Antibody Fv swaps against a Microbacteriaceae transcription initiation protein

Target, a transcription initiation protein from Microbacteriaceae (possibly one domain of it): MTHYLISFPSEAMVLSEEDFAIVVDTSHDVVREMRDAGVLVFAGGIDEGTPPVRVGADNAVSTGTYPQTVGLTGGFTVIDVATREEAVQWAARVAAGCRCTQELRAFHPDDLSRP

Starting heavy and light chains, each numbered sequentially: VH: EVQLVQSGAEVKKPGASVKVSCKASGYTFTSYNMYWVRQAPGQGLEWIGEIDPKKGGTNFNEKFKSRATLTVDTSTSTAYLELSSLRSEDTAVYYCARGLKLDYWGQGTLVTVSS VL: DIQMTQSPSSLSASVGDRVTITCKASQNILKYLAWFQQKPGKAPKGLIRSATTLESGVPSRFSGSGSGTDFTLTISSLQPEDFATYYCQQLFSPPYTFGQGTKVEIK

Computed backbone of the complex, before any changes:
């Protein structure tokens, strides 16, 4: 079993404001499918109304992101499945529900991050 | 009252291009995607693609992606479909329709492709 | 692409008959299916969205049911104005494909 990250940046969506509510419903229904299949670890959208900050080891807080992550927006889904082929199939379902092509990344195995 | 008014019928030769217009009124043009659908004589309906008029992003049925162009002019609330390299099988009535619900349709534009 | 298959391709019925049209999707499209009515020379008109929700102004003799892959449009008592072709369309995943249509003819 491997954790996979399924994600897209907000800028990749082809979506008008009035159609957004329909896509919220379709994306939530796909999240429910993943939950009901027992593969969902987490799904969520970045709250783009809350500006990101960088936090140092001394609790120092500064505004903004690293330059490389300025586009770290949009939706994120983490699943736990046996094979990459299964992960691709779920990523395709998420792409349909969000109406947006998804990026798929694998996490390294890490027993400390499991419940 | 929401209205979608399309340009008039076109007669084209194989290899030509056609540009069909769809002028919207009675709603905020940039708040809904515009959809394009066609119907060959005596045949069913075929989805061509969609455009987000605010951001300009498009999605296409792969069948049309290499030949179809969707654009908008937000100053005139008008959407356009251009189809190039026309073939006789492109003879159809072309419709614009509003939003994911397809709740309002244009009257249709007959495009005839004949030698 | 998600294929949408309607049955039957055509039917003849009498005024007052109950008419049932089915639509099958090649993959699970949840509830995201619409039904349209089209009369000759006219643009399609929406009847039902999200499998079961009647569009505004549509007579209550029209109803929709189903989810997943199998969907049904029912006309409980066929009227003369219901002579038309009916299409289903999936709205889950682009391309938003239509069924091939069902022509309803009044005997």

All structures and outcomes here were predicted by computation, and none was measured.

Mutant 1. Introducing heavy Asp52 to Ile and light Tyr32 to Met was predicted to leave binding intact, and the starting design remained the reference. Heavy Ile52 rested against target Val14, which the aspartate had only grazed. Light Met32 kept the contact with target Thr26 but traded the tyrosine's packing and hydrogen bond at Asp29 for Ala96. New nonpolar contacts may have offset the lost bond.

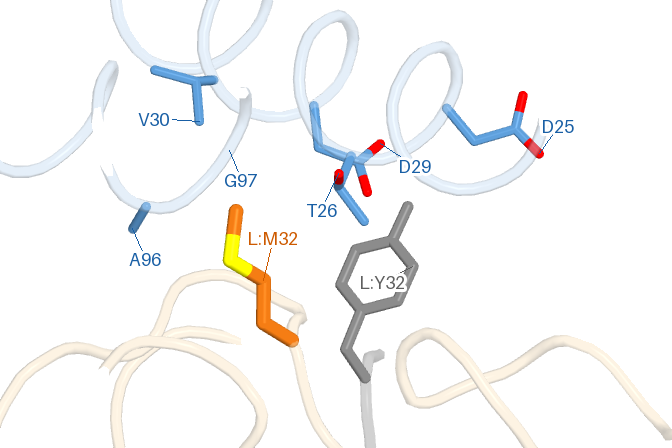
Light Tyr32 to Met near target Thr26, Asp29 and Ala96, with the old side chain gray, the new one orange and target residues blue. Each close-up shows one of several predicted models, with close polar atoms joined by dashes; a bond that most other predictions lack is treated as absent in the text.

Mutant 2. Judged against the reference, the mutant with heavy Thr58 to Ser and light Pro94 to Phe had a firmer predicted hold, and it became the reference. Heavy position 58 only brushed target Val14 either way. Light Pro94 had made no steady contact, whereas the phenylalanine lay against target Arg99. Aromatic rings pair well with arginine, a plausible source of the gain, though neither swap was tested alone.

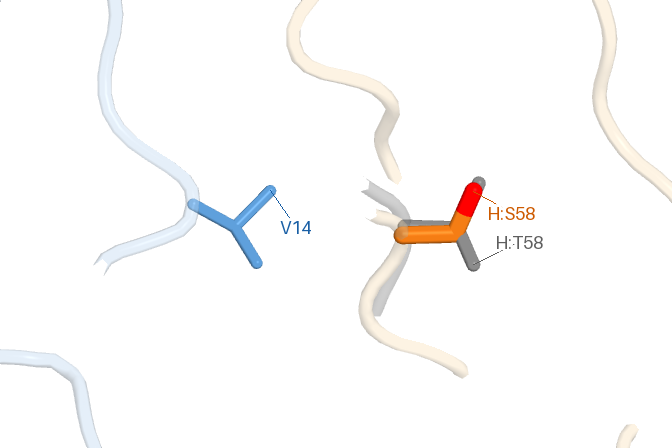
Heavy Thr58 to Ser beside target Val14.

Mutant 3. As for heavy Tyr32 to Thr with light Tyr96 to Gln, the binder ended up binding worse in the model, and both were dropped. Heavy Thr32 still met target Glu18 but lost a backbone hydrogen bond to Ser16. Light Gln96 scarcely reached target Arg99, where the tyrosine had both packed and hydrogen-bonded. Heavy Tyr35 lost its bond to that arginine too, suggesting that the smaller side chains unsettled their surroundings.

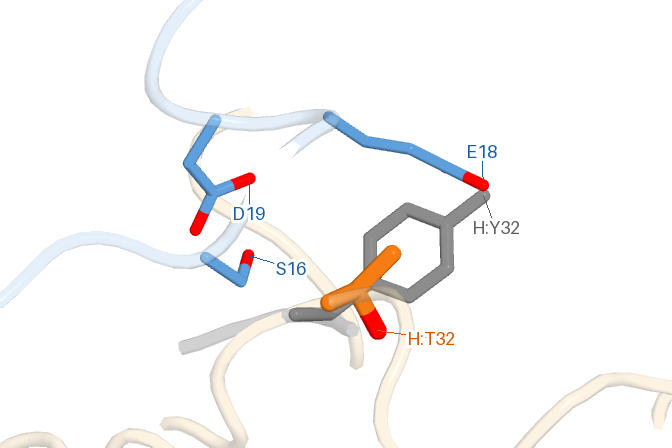
Heavy Tyr32 to Thr near target Ser16, Glu18 and Asp19.

Mutant 4. The short version for heavy Leu100 to Ile with light Tyr32 to Leu was that worse binding was expected, so the reference stayed. Heavy Ile100 kept the leucine's contacts with target Asp19, Ile22 and Arg99. Light Leu32 reached target Ala96 but lost hydrogen bonds to Asp29 and the Asp25 backbone, while light Leu30 and Lys31 also let go of Asp29. Mutant 1 had tolerated losing this tyrosine, so its absence alone was an incomplete explanation.

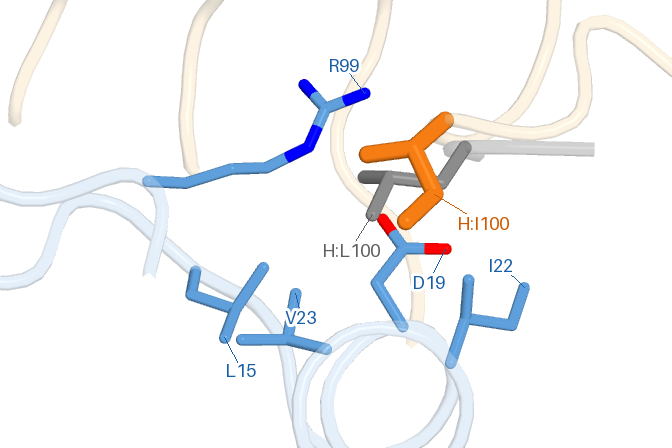
Heavy Leu100 to Ile among target Asp19, Ile22 and Arg99.

Mutant 5. There was reason to expect that heavy Asn33 to Lys with light Asn28 to Trp made binding far weaker, and neither was kept. The complex could no longer be modelled reliably. Heavy Asn33 had anchored a hydrogen-bond network with target Val14, Ser16 and Asp19, and light Asn28 had made a backbone hydrogen bond to target Arg93. A long, charged lysine probably fitted that network poorly, but the bulky tryptophan could also have been responsible.

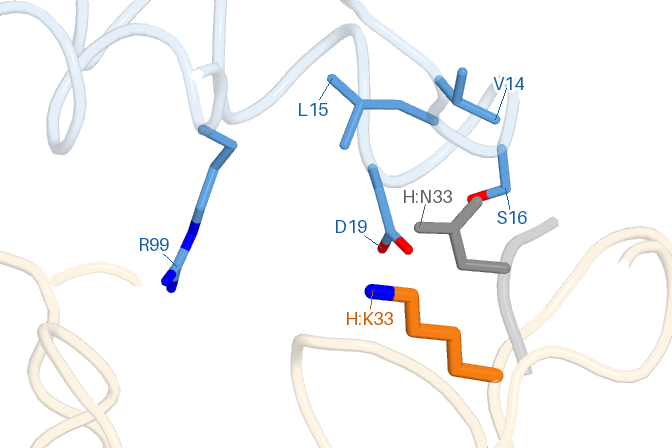
Heavy Asn33 to Lys near target Val14, Ser16 and Asp19.

Mutant 6. Introducing light Phe92 to Tyr was predicted to lower binding sharply, and it was discarded. The phenylalanine had nestled against target Val30, Arg93 and Ala96, while the mutant gave no dependable bound structure. The added hydroxyl may have lacked room or a partner on this largely nonpolar patch.

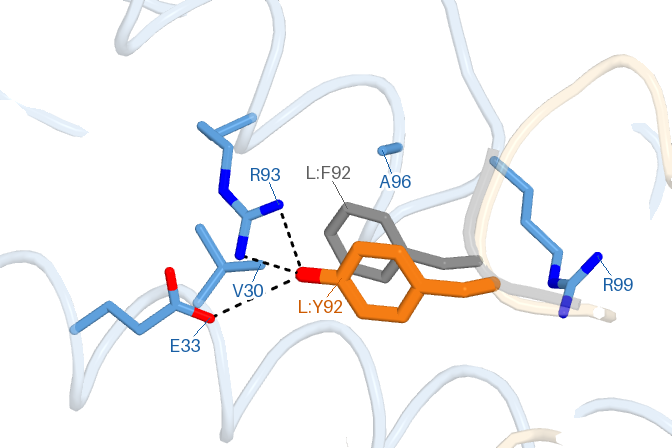
Light Phe92 to Tyr near target Val30, Arg93 and Ala96.

Mutant 7. Against the reference, light Ser93 to Tyr gave a firmer computed hold and was carried forward. The serine had just skimmed target Ala96. The tyrosine covered it and hydrogen-bonded to target Arg93, and light Phe92 gained contact with target Thr26. A long ring with a polar tip seemed to suit both neighbors on this helix.

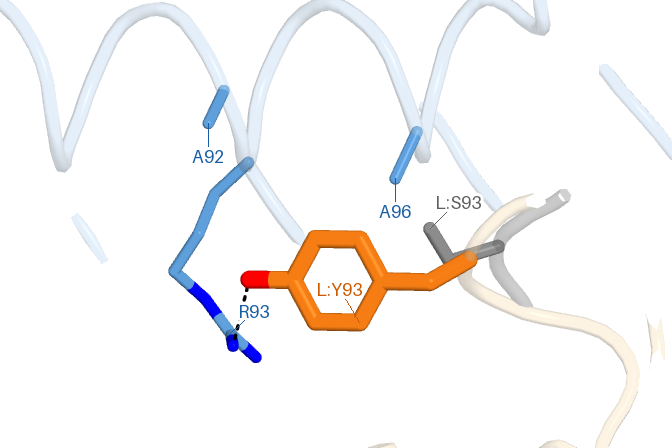
Light Ser93 to Tyr beside target Ala92, Arg93 and Ala96.

Mutant 8. As for light Tyr96 to Phe, predicted binding ended up worse, and the tyrosine stayed. The ring still lay against target Arg99 but could not hydrogen-bond to it, and heavy Ser31 lost its packing against target Glu18. Together with mutant 3, this suggested that the hydroxyl mattered.

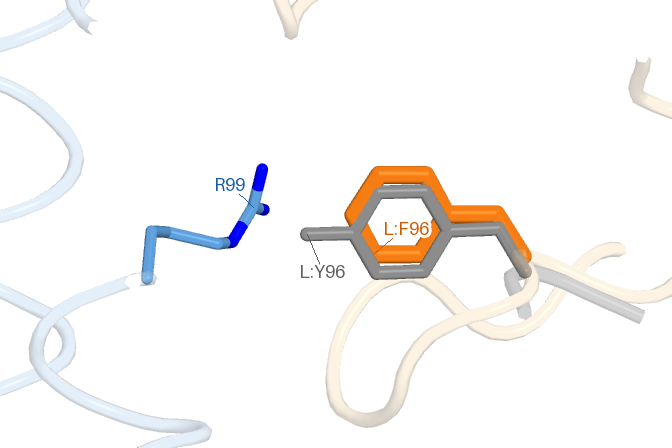
Light Tyr96 to Phe beside target Arg99.

Mutant 9. For heavy Ser31 to Asp with heavy Lys101 to Tyr, the short version was much worse predicted binding, and both were set aside. Heavy Tyr101 touched target Ile22 as the lysine had, but heavy Asp31 put negative charge beside target Glu17 and Glu18. Heavy Glu50 also came close to target Asp19. The pair added an acid and removed a base near an acidic helix, so repulsion was a likely cause.

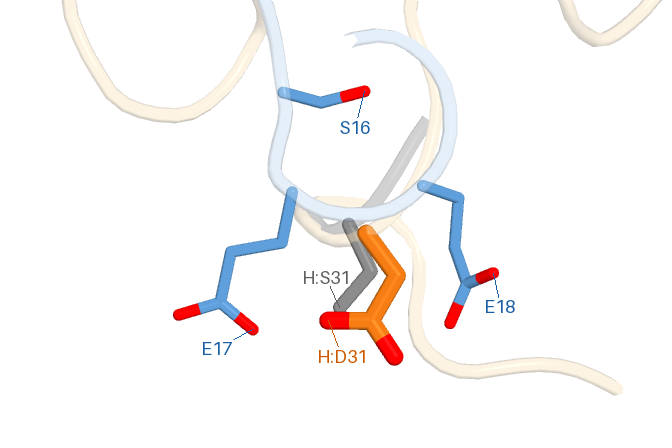
Heavy Ser31 to Asp near target Ser16, Glu17 and Glu18.

Mutant 10. There was reason to expect that heavy Tyr35 to Phe made binding stronger, and it joined the reference. The tyrosine had hydrogen-bonded to target Arg99, whereas the phenylalanine made only glancing contact. The contacts did not explain the gain, but unlike the hydroxyl of light Tyr96, this one appeared dispensable.

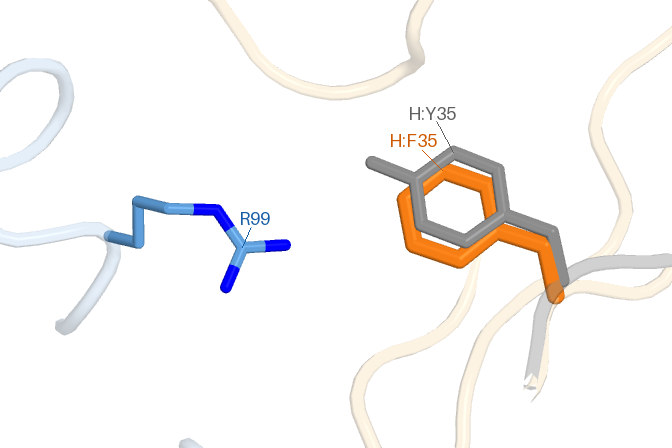
Heavy Tyr35 to Phe beside target Arg99.

Mutant 11. Introducing heavy Leu100 to Phe lowered predicted binding, so the leucine was retained. Both side chains met target Asp19, Ile22 and Arg99, but light Phe94 lost its contact with that arginine. The site may have been sensitive to shape, with the larger ring disturbing nearby packing.

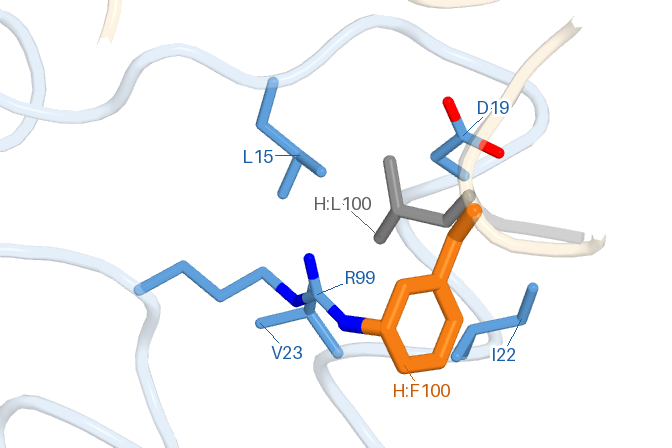
Heavy Leu100 to Phe among target Asp19, Ile22 and Arg99.

Mutant 12. Judged against the reference, heavy Thr30 to Ser with heavy Asp52 to Ser gave a modelled hold neither firmer nor looser, and the reference stood. Heavy position 30 stayed marginal to target Ser16. Heavy Ser52 preserved the aspartate's contact with target Val14 and hydrogen bond to Ser16, so the charge seemed unnecessary. New bonds from heavy Lys55 to the backbone of target Ser10 and Met13 brought no net gain.

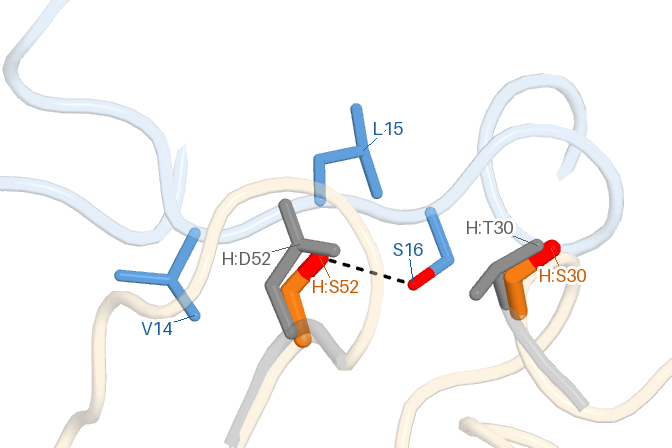
Heavy Asp52 to Ser and heavy Thr30 to Ser near target Val14, Leu15 and Ser16.

Mutant 13. As for light Leu30 to Tyr, the binder came out binding worse in the prediction, and the swap was dropped. The tyrosine kept the contact with target Asp29 and added packing and a hydrogen bond at Glu33. However, light Asn28 and Phe92 both lost hold of target Arg93, which probably outweighed the additions.

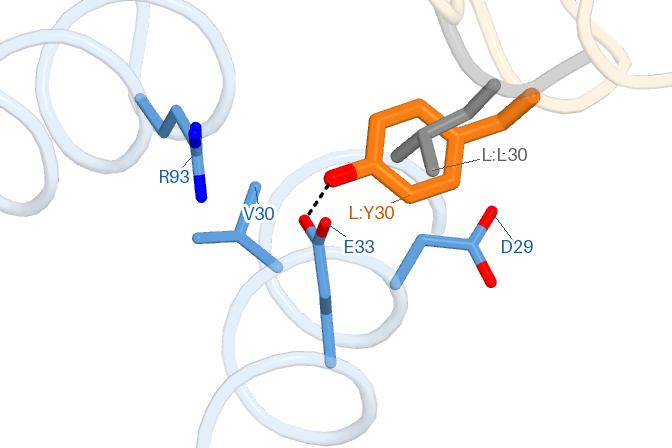
Light Leu30 to Tyr near target Asp29, Glu33 and Arg93.

Mutant 14. In short, heavy Ser58 to Val with heavy Asn59 to Ser meant worse expected binding, and neither was adopted. Heavy position 58 remained peripheral, while heavy Ser59 hardly reached target Val14, which the asparagine had packed against. That lost cover was a plausible cause, though the swaps were not separated.

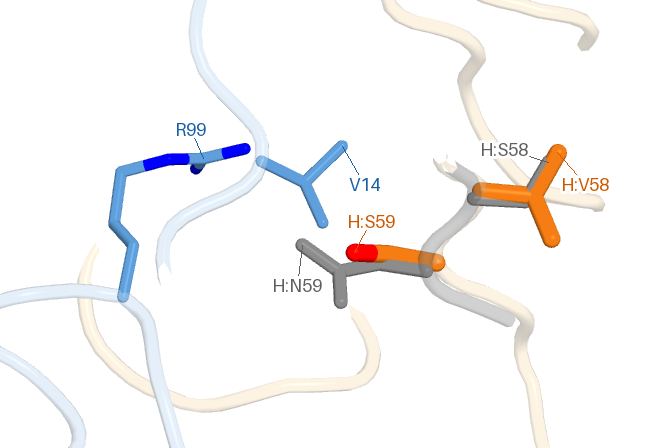
Heavy Asn59 to Ser and heavy Ser58 to Val near target Val14 and Arg99.

Mutant 15. There was reason to expect that heavy Leu100 to Ile with light Tyr93 to Trp made binding much weaker, leaving the reference unchanged. Heavy Ile100 kept the old contacts and added target Leu15. Light Trp93 spread over target Ala95, Ala96, Arg99 and Cys100 but gave up the hydrogen bond to Arg93, which light Asn28 also released. As in mutant 13, loosening around target Arg93 may have been costly, although the isoleucine could have contributed.

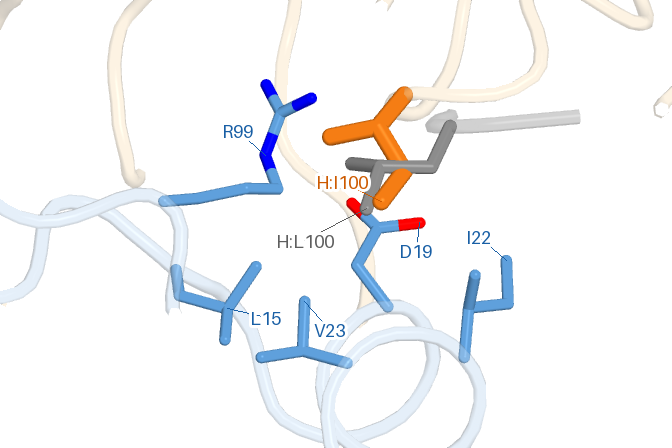
Heavy Leu100 to Ile among target Leu15, Asp19, Ile22 and Arg99.

The best design was mutant 10, carrying heavy Tyr35 to Phe, heavy Thr58 to Ser, light Ser93 to Tyr and light Pro94 to Phe. It was predicted to bind far better than the start, with a confidently modelled interface.

Final sequences: VH: EVQLVQSGAEVKKPGASVKVSCKASGYTFTSYNMFWVRQAPGQGLEWIGEIDPKKGGSNFNEKFKSRATLTVDTSTSTAYLELSSLRSEDTAVYYCARGLKLDYWGQGTLVTVSS VL: DIQMTQSPSSLSASVGDRVTITCKASQNILKYLAWFQQKPGKAPKGLIRSATTLESGVPSRFSGSGSGTDFTLTISSLQPEDFATYYCQQLFYFPYTFGQGTKVEIK

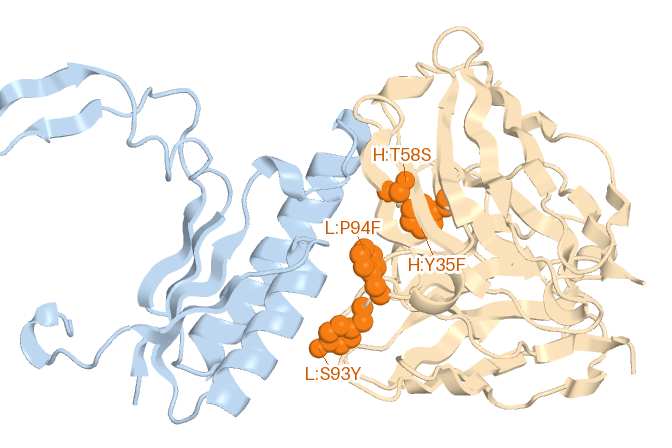
The final complex, with the target pale blue, the binder pale orange and side chains that differ from the start as orange spheres.

The predictions favored aromatic light-chain side chains around the target's two arginines: Phe92 against target Val30, Arg93 and Ala96, Tyr93 bonding to target Arg93, and Phe94 and Tyr96 against target Arg99. Near target Arg99, they also preferred phenylalanine at heavy 35 and leucine at heavy 100, with heavy Glu50 supplying a salt bridge. Along target Val14 to Asp19, the best design kept compact polar residues at heavy Asn33 and Asn59, while heavy 52 appeared tolerant.

The predictions disfavored adding a hydroxyl at light 92, removing one at light 96, and bulkier rings that cost contacts with either arginine. Paired swaps also cautioned against lysine at heavy 33 and negative charge near target Glu17 to Asp19.